Designing a Minibinder Against a Bacterial HEPN Domain-Containing Protein

The target is a bacterial HEPN domain-containing protein, shown here as what may be a single domain.

Target sequence: MRKKLVEEWIYKAEEDFESALYLVKKRKKPIPDVVCFHSQQCIEKYLKAFLVKNSIEPPEIHDLQRLNRLCGDMDKNFNKISDELDILNAYAINFRYPGEKATIEESRESVLVMRKVREFIRRKVGI

The starting design is a minibinder of 63 residues: SIQWYRIMLNALDDIGADSPLAQSVRSEIQRRLARAEAGDDDESDDDQDNLFDRLMYLDDQND

Structure prediction before any mutation:
Amino acid sequence: MRKKLVEEWIYKAEEDFESALYLVKKRKKPIPDVVCFHSQQCIEKYLKAFLVKNSIEPPEIHDLQRLNRLCGDMDKNFNKISDELDILNAYAINFRYPGEKATIEESRESVLVMRKVREFIRRKVGI
Amino acid sequence: SIQWYRIMLNALDDIGADSPLAQSVRSEIQRRLARAEAGDDDESDDDQDNLFDRLMYLDDQND
């Protein structure tokens, strides 16, 4: 049943959403890399939820643009979020590579961009 | 940065609030965007924290 699998992807995405929102407000010992990571993960899982809704097996990749290309094959309006996904991709890369750190500003940008893209994809999924 | 203030303005537009607080936040973001476009970097961390907190408050109130 695809509806149940879509709901599971969204549930996991919402865990990342709540994590990013909670952590972005930290003032004592801020952890912006982790905020950017969760912001990217939230949207990755939302894109995968949309693919599952459309009977497409989500590939095991983290590149939001490649996932969005697959979503765009089903709905051309996904082309409208490409710039936002570039931001999320770019800022999450610091978590994956030692020696680089996201700034507090980048983490706040990631959260605001994630909120916008999350609302877009929620509408497309019907929630 | 210029990208930051544009992202904040876009978020504020999406919220759609028109309260005195929302107008104040918008004016502050627009002022900072104009200074950044002119090459000024007169920003304090505390002022950035306060601006972000106010934007997040507006977002929570309109959710």

The site is largely helical. On the target it includes nonpolar Val24, Ile87, Leu112 and Val113, acidic Glu105 and Glu109, and basic Lys25, Arg27, Arg108, Arg115 and Lys116. The binder meets it mainly with helices 1 and 3.

All structures and outcomes here are computed, not measured, and come from assessing the predicted interface. Each candidate carries substitutions in the binder and is compared with the parent, the best design so far.

1. With Asp49→Ser + Asp59→Pro, predicted affinity decreases. In the parent, Asp49 forms salt bridges with target Arg27 and Arg108, and Asp59 with target Arg115. The candidate has no reliable pose. Both charges are gone and proline may disrupt helix 3, so either substitution could be responsible.

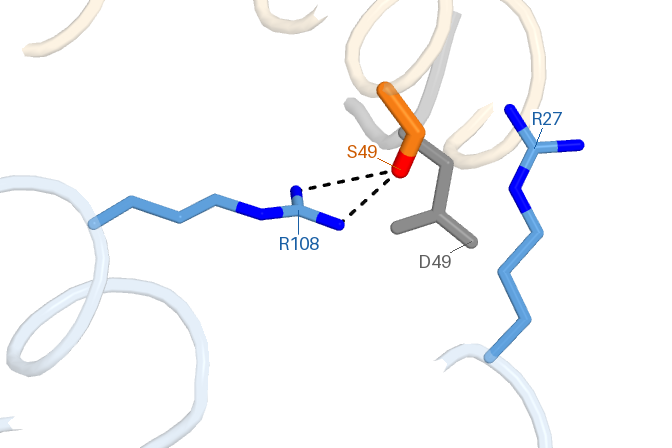
Asp49→Ser near target Arg27 and Arg108, with the old side chain in gray, the new one in orange and target residues in blue. Each close-up shows one of several predicted models, with close polar atoms joined by dashes; the description keeps to bonds found in a majority of the models.

2. Gln3→Ile + Leu55→Trp is predicted to weaken binding. Gln3 hydrogen-bonds to target Tyr91 and Glu109, and Leu55 rests on target Leu112. Isoleucine cannot make those side-chain bonds, and tryptophan may be too bulky, but the model cannot place the candidate with confidence.

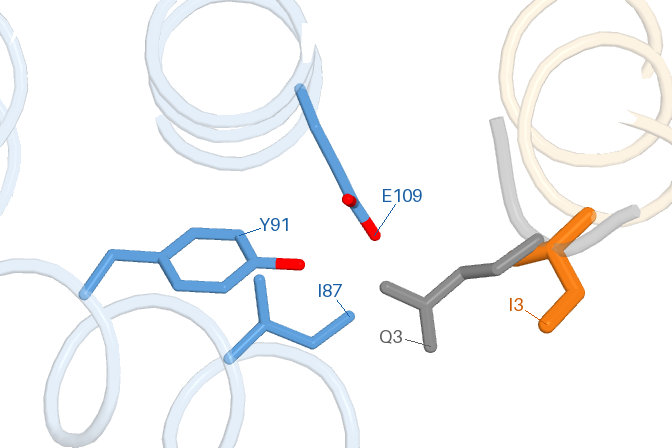
Gln3→Ile near target Ile87, Tyr91 and Glu109.

3. The Asp14→Gln + Leu55→Phe candidate also ranks worse. Asp14 only grazes target Lys116 in the parent, while Leu55 has its contact with target Leu112. Again no dependable pose emerges. Two setbacks with aromatic rings at position 55 suggest limited room, although neither isolates that change.

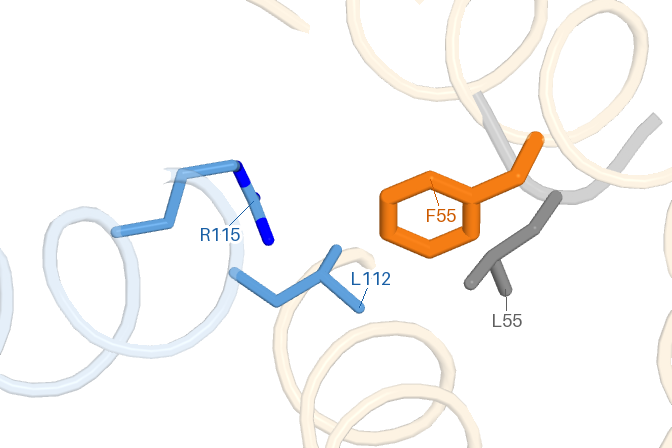
Leu55→Phe near target Leu112 and Arg115.

4. Asp49→Pro + Phe52→Ala makes the design less likely to bind, by the model. It removes the charge that pairs with target Arg27 and Arg108 and the ring that lies against target Val24 and Arg108. The pose is uncertain, plausibly because helix 3 loses two neighbouring anchors and acquires a proline.

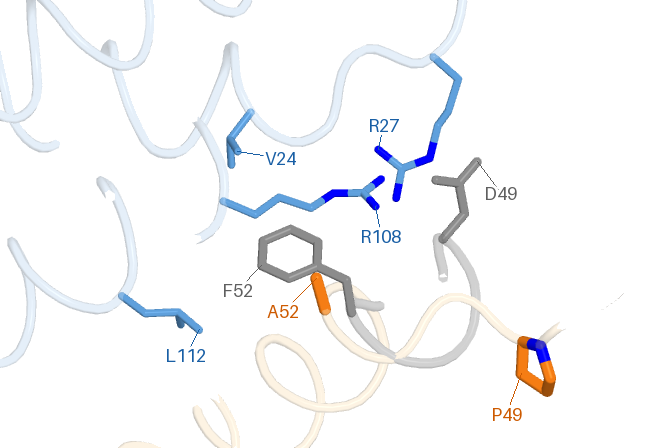
Phe52→Ala + Asp49→Pro, laid onto the parent's pose, with target Val24, Arg27, Arg108 and Leu112.

5. Ile7→Phe + Asp63→Phe leaves predicted affinity about the same. Phe7 touches target Glu109, Leu112 and Val113, as isoleucine does. Position 63 trades a salt bridge with target Arg115 for packing against target Glu119. Elsewhere, binder Asp14 and Met56 gain contacts while Gln3 and Ala11 lose theirs. Gains and losses appear to balance, and the parent stays.

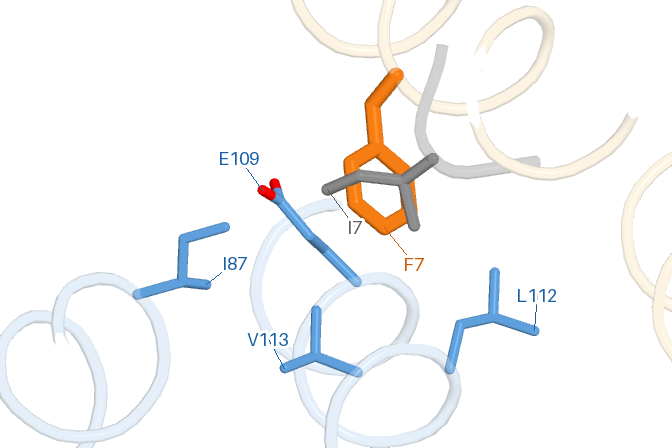
Ile7→Phe near target Ile87, Glu109, Leu112 and Val113.

6. With Trp4→Tyr + Asp63→Gln, the modelled interface improves greatly, and the candidate becomes the parent. Tyr4 keeps tryptophan's packing against target Glu105, Arg108 and Glu109, but loses target Leu112 and a backbone hydrogen bond. Gln63 gives up the salt bridge with target Arg115, which binder Asp60 and Met56 now engage, and binder Asp14 pairs with target Lys116. The smaller ring may let the helices settle more favorably, but the gain belongs to the pair.

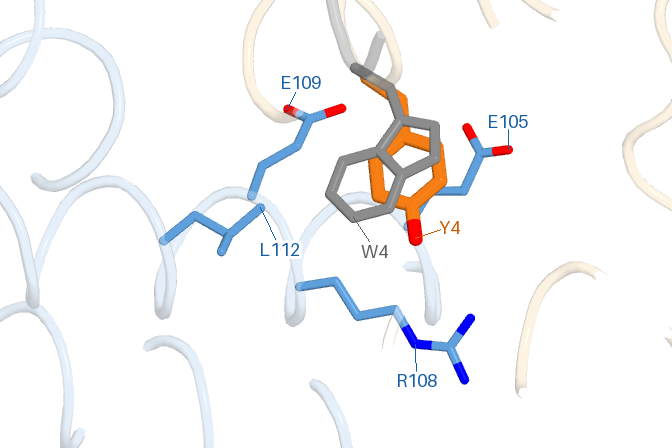
Trp4→Tyr near target Glu105, Arg108, Glu109 and Leu112.

7. Gln3→Phe + Asp59→Leu is predicted to strengthen binding, and both substitutions are carried forward. Phe3 exchanges hydrogen bonds to target Tyr91 and Glu109 for packing against target Ile87 and Glu109. Leu59 loses the salt bridge to target Arg115 but still lies against it and adds a backbone hydrogen bond; binder Gln63 now bonds to it too. Glutamate and arginine have nonpolar stems, and covering these may repay the lost polar contacts.

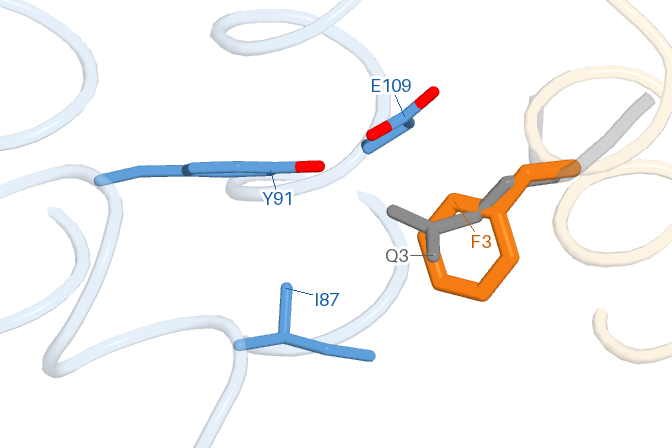
Gln3→Phe near target Ile87, Tyr91 and Glu109.

8. Phe3→Arg + Leu59→Gln ranks far worse. Arg3 gains a hydrogen bond to target Tyr91 and a salt bridge with target Glu109, but leaves target Ile87. Gln59 still touches target Arg115, yet the hydrogen bonds to it from binder positions 59 and 63 disappear, and binder Ile7 loses target Val113. The new charge pair, competing with water, apparently cannot offset these losses.

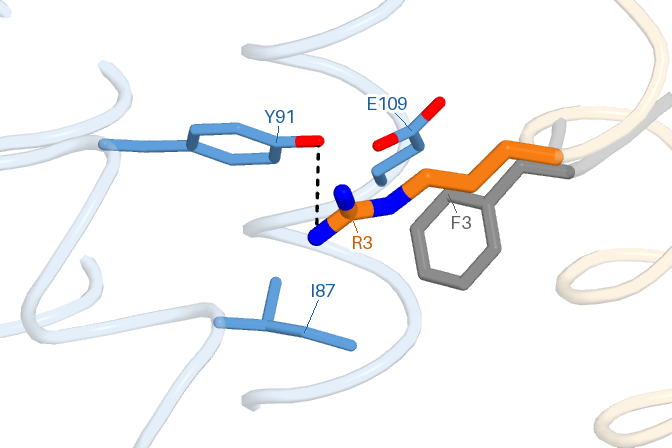
Phe3→Arg near target Ile87, Tyr91 and Glu109.

9. Phe3→Tyr + Ile7→Leu ranks level with the parent, which is retained. Tyr3 preserves the packing on target Ile87 and Glu109, while Leu7 keeps target Glu109 and Val113 but misses Leu112. Binder Asp60 gains a salt bridge with target Lys25, and binder Asp14, Phe52 and Met56 each lose a contact. These conservative changes seem tolerated together.

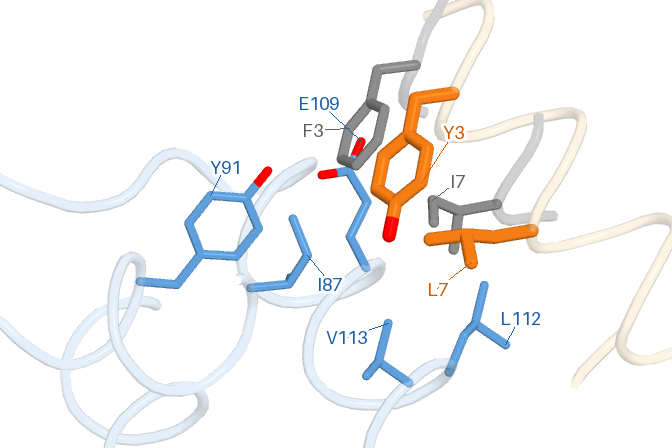
Ile7→Leu + Phe3→Tyr with target Ile87, Tyr91, Glu109, Leu112 and Val113.

10. Predicted affinity is essentially unchanged by Ser1→Ala + Leu55→Ala, so the parent stays. Ala1 loses serine's hydrogen bonds to target Glu105. Ala55 no longer reaches target Leu112, but binder Met8 now does and may compensate. Neither original side chain appears essential.

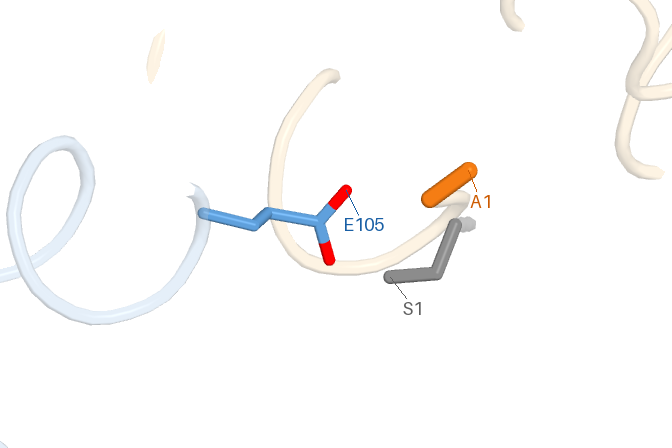
Ser1→Ala beside target Glu105.

11. With Phe3→His + Leu55→Asp, the modelled interface deteriorates sharply. A more polar ring replaces the one on target Ile87 and Glu109, and a charge replaces the leucine on target Leu112. No convincing pose remains. Since alanine is tolerated at position 55, burying a charge there is a likelier problem than losing leucine, though His3 may contribute.

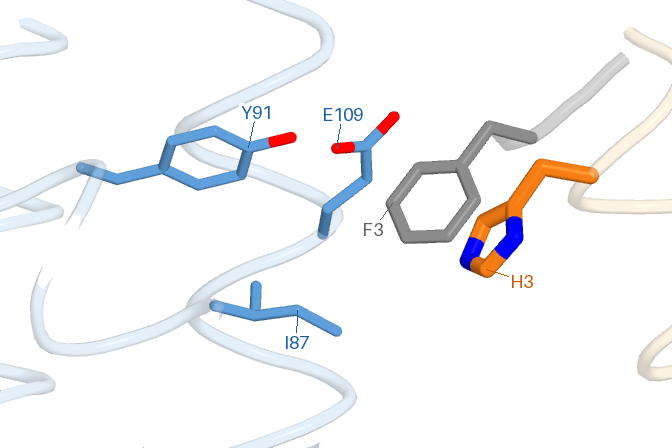
Phe3→His, laid onto the parent's pose, with target Ile87, Tyr91 and Glu109.

12. Phe3→Leu + Asp60→Ser makes no real difference to predicted binding and is not kept. Leu3 holds target Glu109 but loses Ile87. Ser60 gives up the salt bridge with target Arg115, and binder Gln63 loses its hydrogen bond there. The contacts do not explain why these losses cost so little.

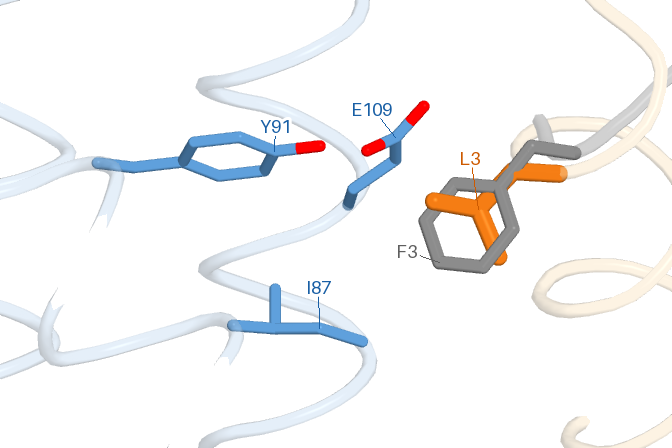
Phe3→Leu near target Ile87, Tyr91 and Glu109.

13. The Phe52→Gln + Met56→Leu candidate is far less likely to bind, by the model. In the parent, Phe52 spans target Val24, Arg108 and Leu112, and Met56 touches target Val111. The candidate's placement is unreliable. Replacing a broad nonpolar ring with an amide is the more obvious suspect, but Leu56 cannot be cleared.

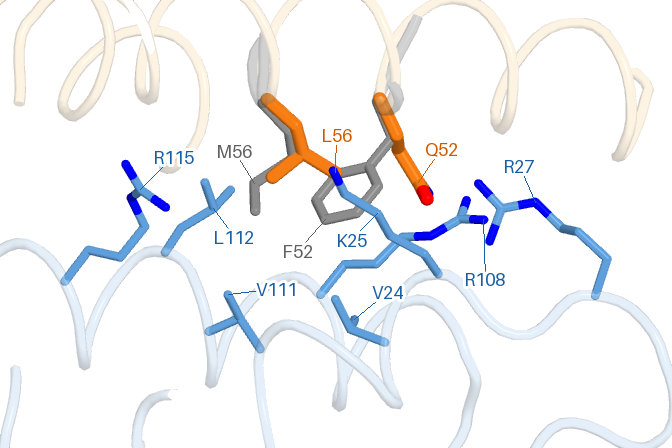
Phe52→Gln + Met56→Leu, laid onto the parent's pose, with target Val24, Lys25, Arg27, Arg108, Val111, Leu112 and Arg115.

14. With Glu43→Ala + Met56→Glu, predicted affinity increases, giving a new parent. Position 43 lies in a loop and makes no lasting target contact in either form. Glu56 leaves target Val111 to lie against target Lys25 and form a salt bridge with target Arg115, while binder Leu59 loses its backbone hydrogen bond. An acid suits this basic neighbourhood, although an indirect effect of Ala43 remains possible.

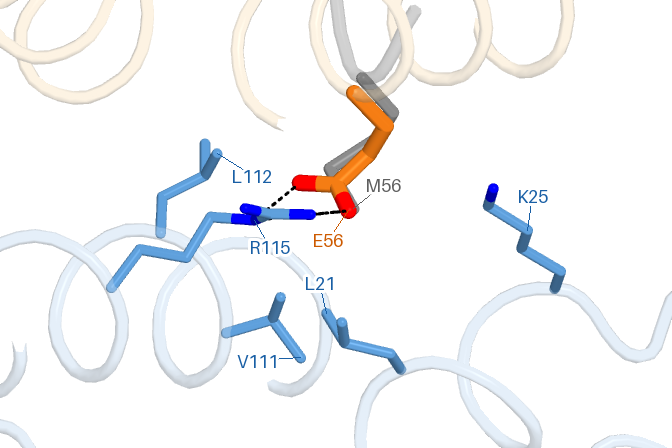
Met56→Glu near target Leu21, Lys25, Val111, Leu112 and Arg115.

15. Ser1→Asp + Phe52→Ile is predicted to weaken binding greatly. Ser1 hydrogen-bonds to target Glu105, which aspartate could repel. Isoleucine is nonpolar, but may be too short to bridge target Val24, Arg108 and Leu112 as Phe52 does. With no trustworthy pose, both explanations remain open.

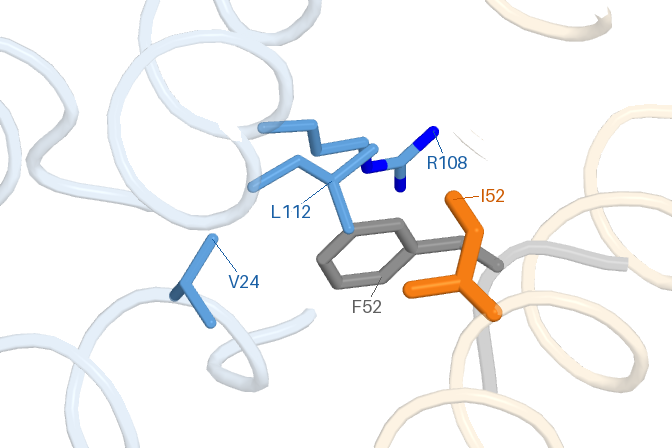
Phe52→Ile near target Val24, Arg108 and Leu112.

16. Phe3→Leu + Tyr4→Val ranks far worse than the parent. Leu3 again loses target Ile87, while Val4 keeps target Glu105 and Glu109 but no longer reaches Arg108. Because Leu3 is tolerated in candidate 12, the loss of the ring at position 4 is the likelier cause, though shrinking both neighbours may compound it.

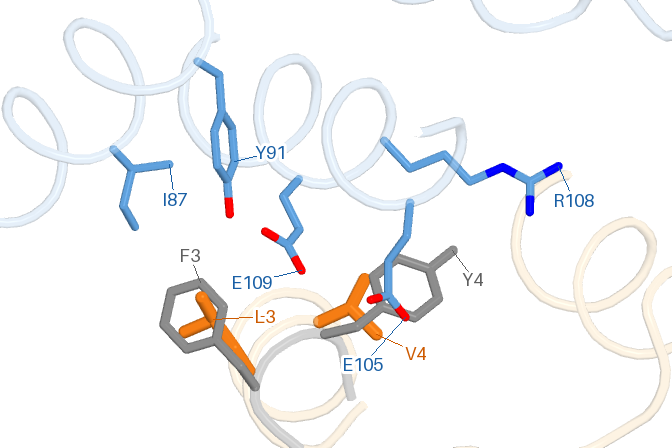
Tyr4→Val + Phe3→Leu with target Ile87, Tyr91, Glu105, Arg108 and Glu109.

The best design overall is candidate 14, which carries Gln3→Phe + Trp4→Tyr + Glu43→Ala + Met56→Glu + Asp59→Leu + Asp63→Gln. It ranks far better than the starting design, and its interface is predicted with confidence.

Final sequence: SIFYYRIMLNALDDIGADSPLAQSVRSEIQRRLARAEAGDDDASDDDQDNLFDRLEYLLDQNQ

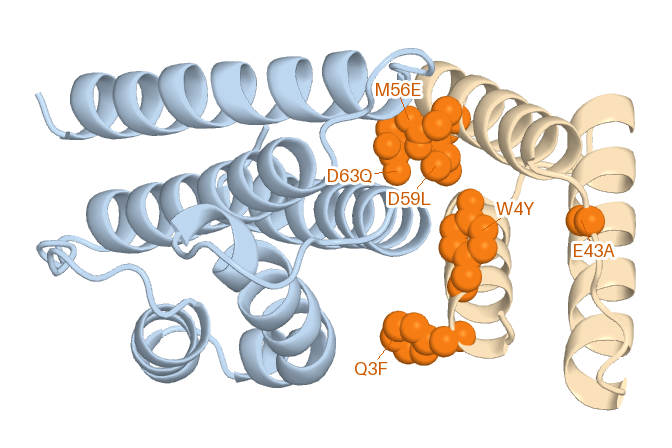
The final complex, with the target in pale blue, the binder in pale orange and side chains that differ from the start as orange spheres.

Against this target, the predictions favor nonpolar packing flanked by acidic side chains. On binder helix 1, they favor tyrosine at position 4 across target Glu105, Arg108 and Glu109, with phenylalanine, tyrosine or leucine at position 3 and a nonpolar residue at 7. On helix 3, they favor Phe52 over target Val24, Arg108 and Leu112, leucine or alanine at 55, and Leu59 along target Arg115. Acids complete the modelled interface: binder Asp49 and Asp53 at target Arg27, Glu56 and the more dispensable Asp60 at target Arg115, and Asp14 at target Lys116. Neutral Gln63 adds a hydrogen bond to that same Arg115.

Because every substitution is tested in a pair, the cautions are inferences. The predictions disfavor replacing binder Phe52, shrinking position 4 to valine, and putting proline in helix 3. They also disfavor aromatic rings or aspartate at 55, aspartate at 1, arginine or histidine at 3, and glutamine at 59.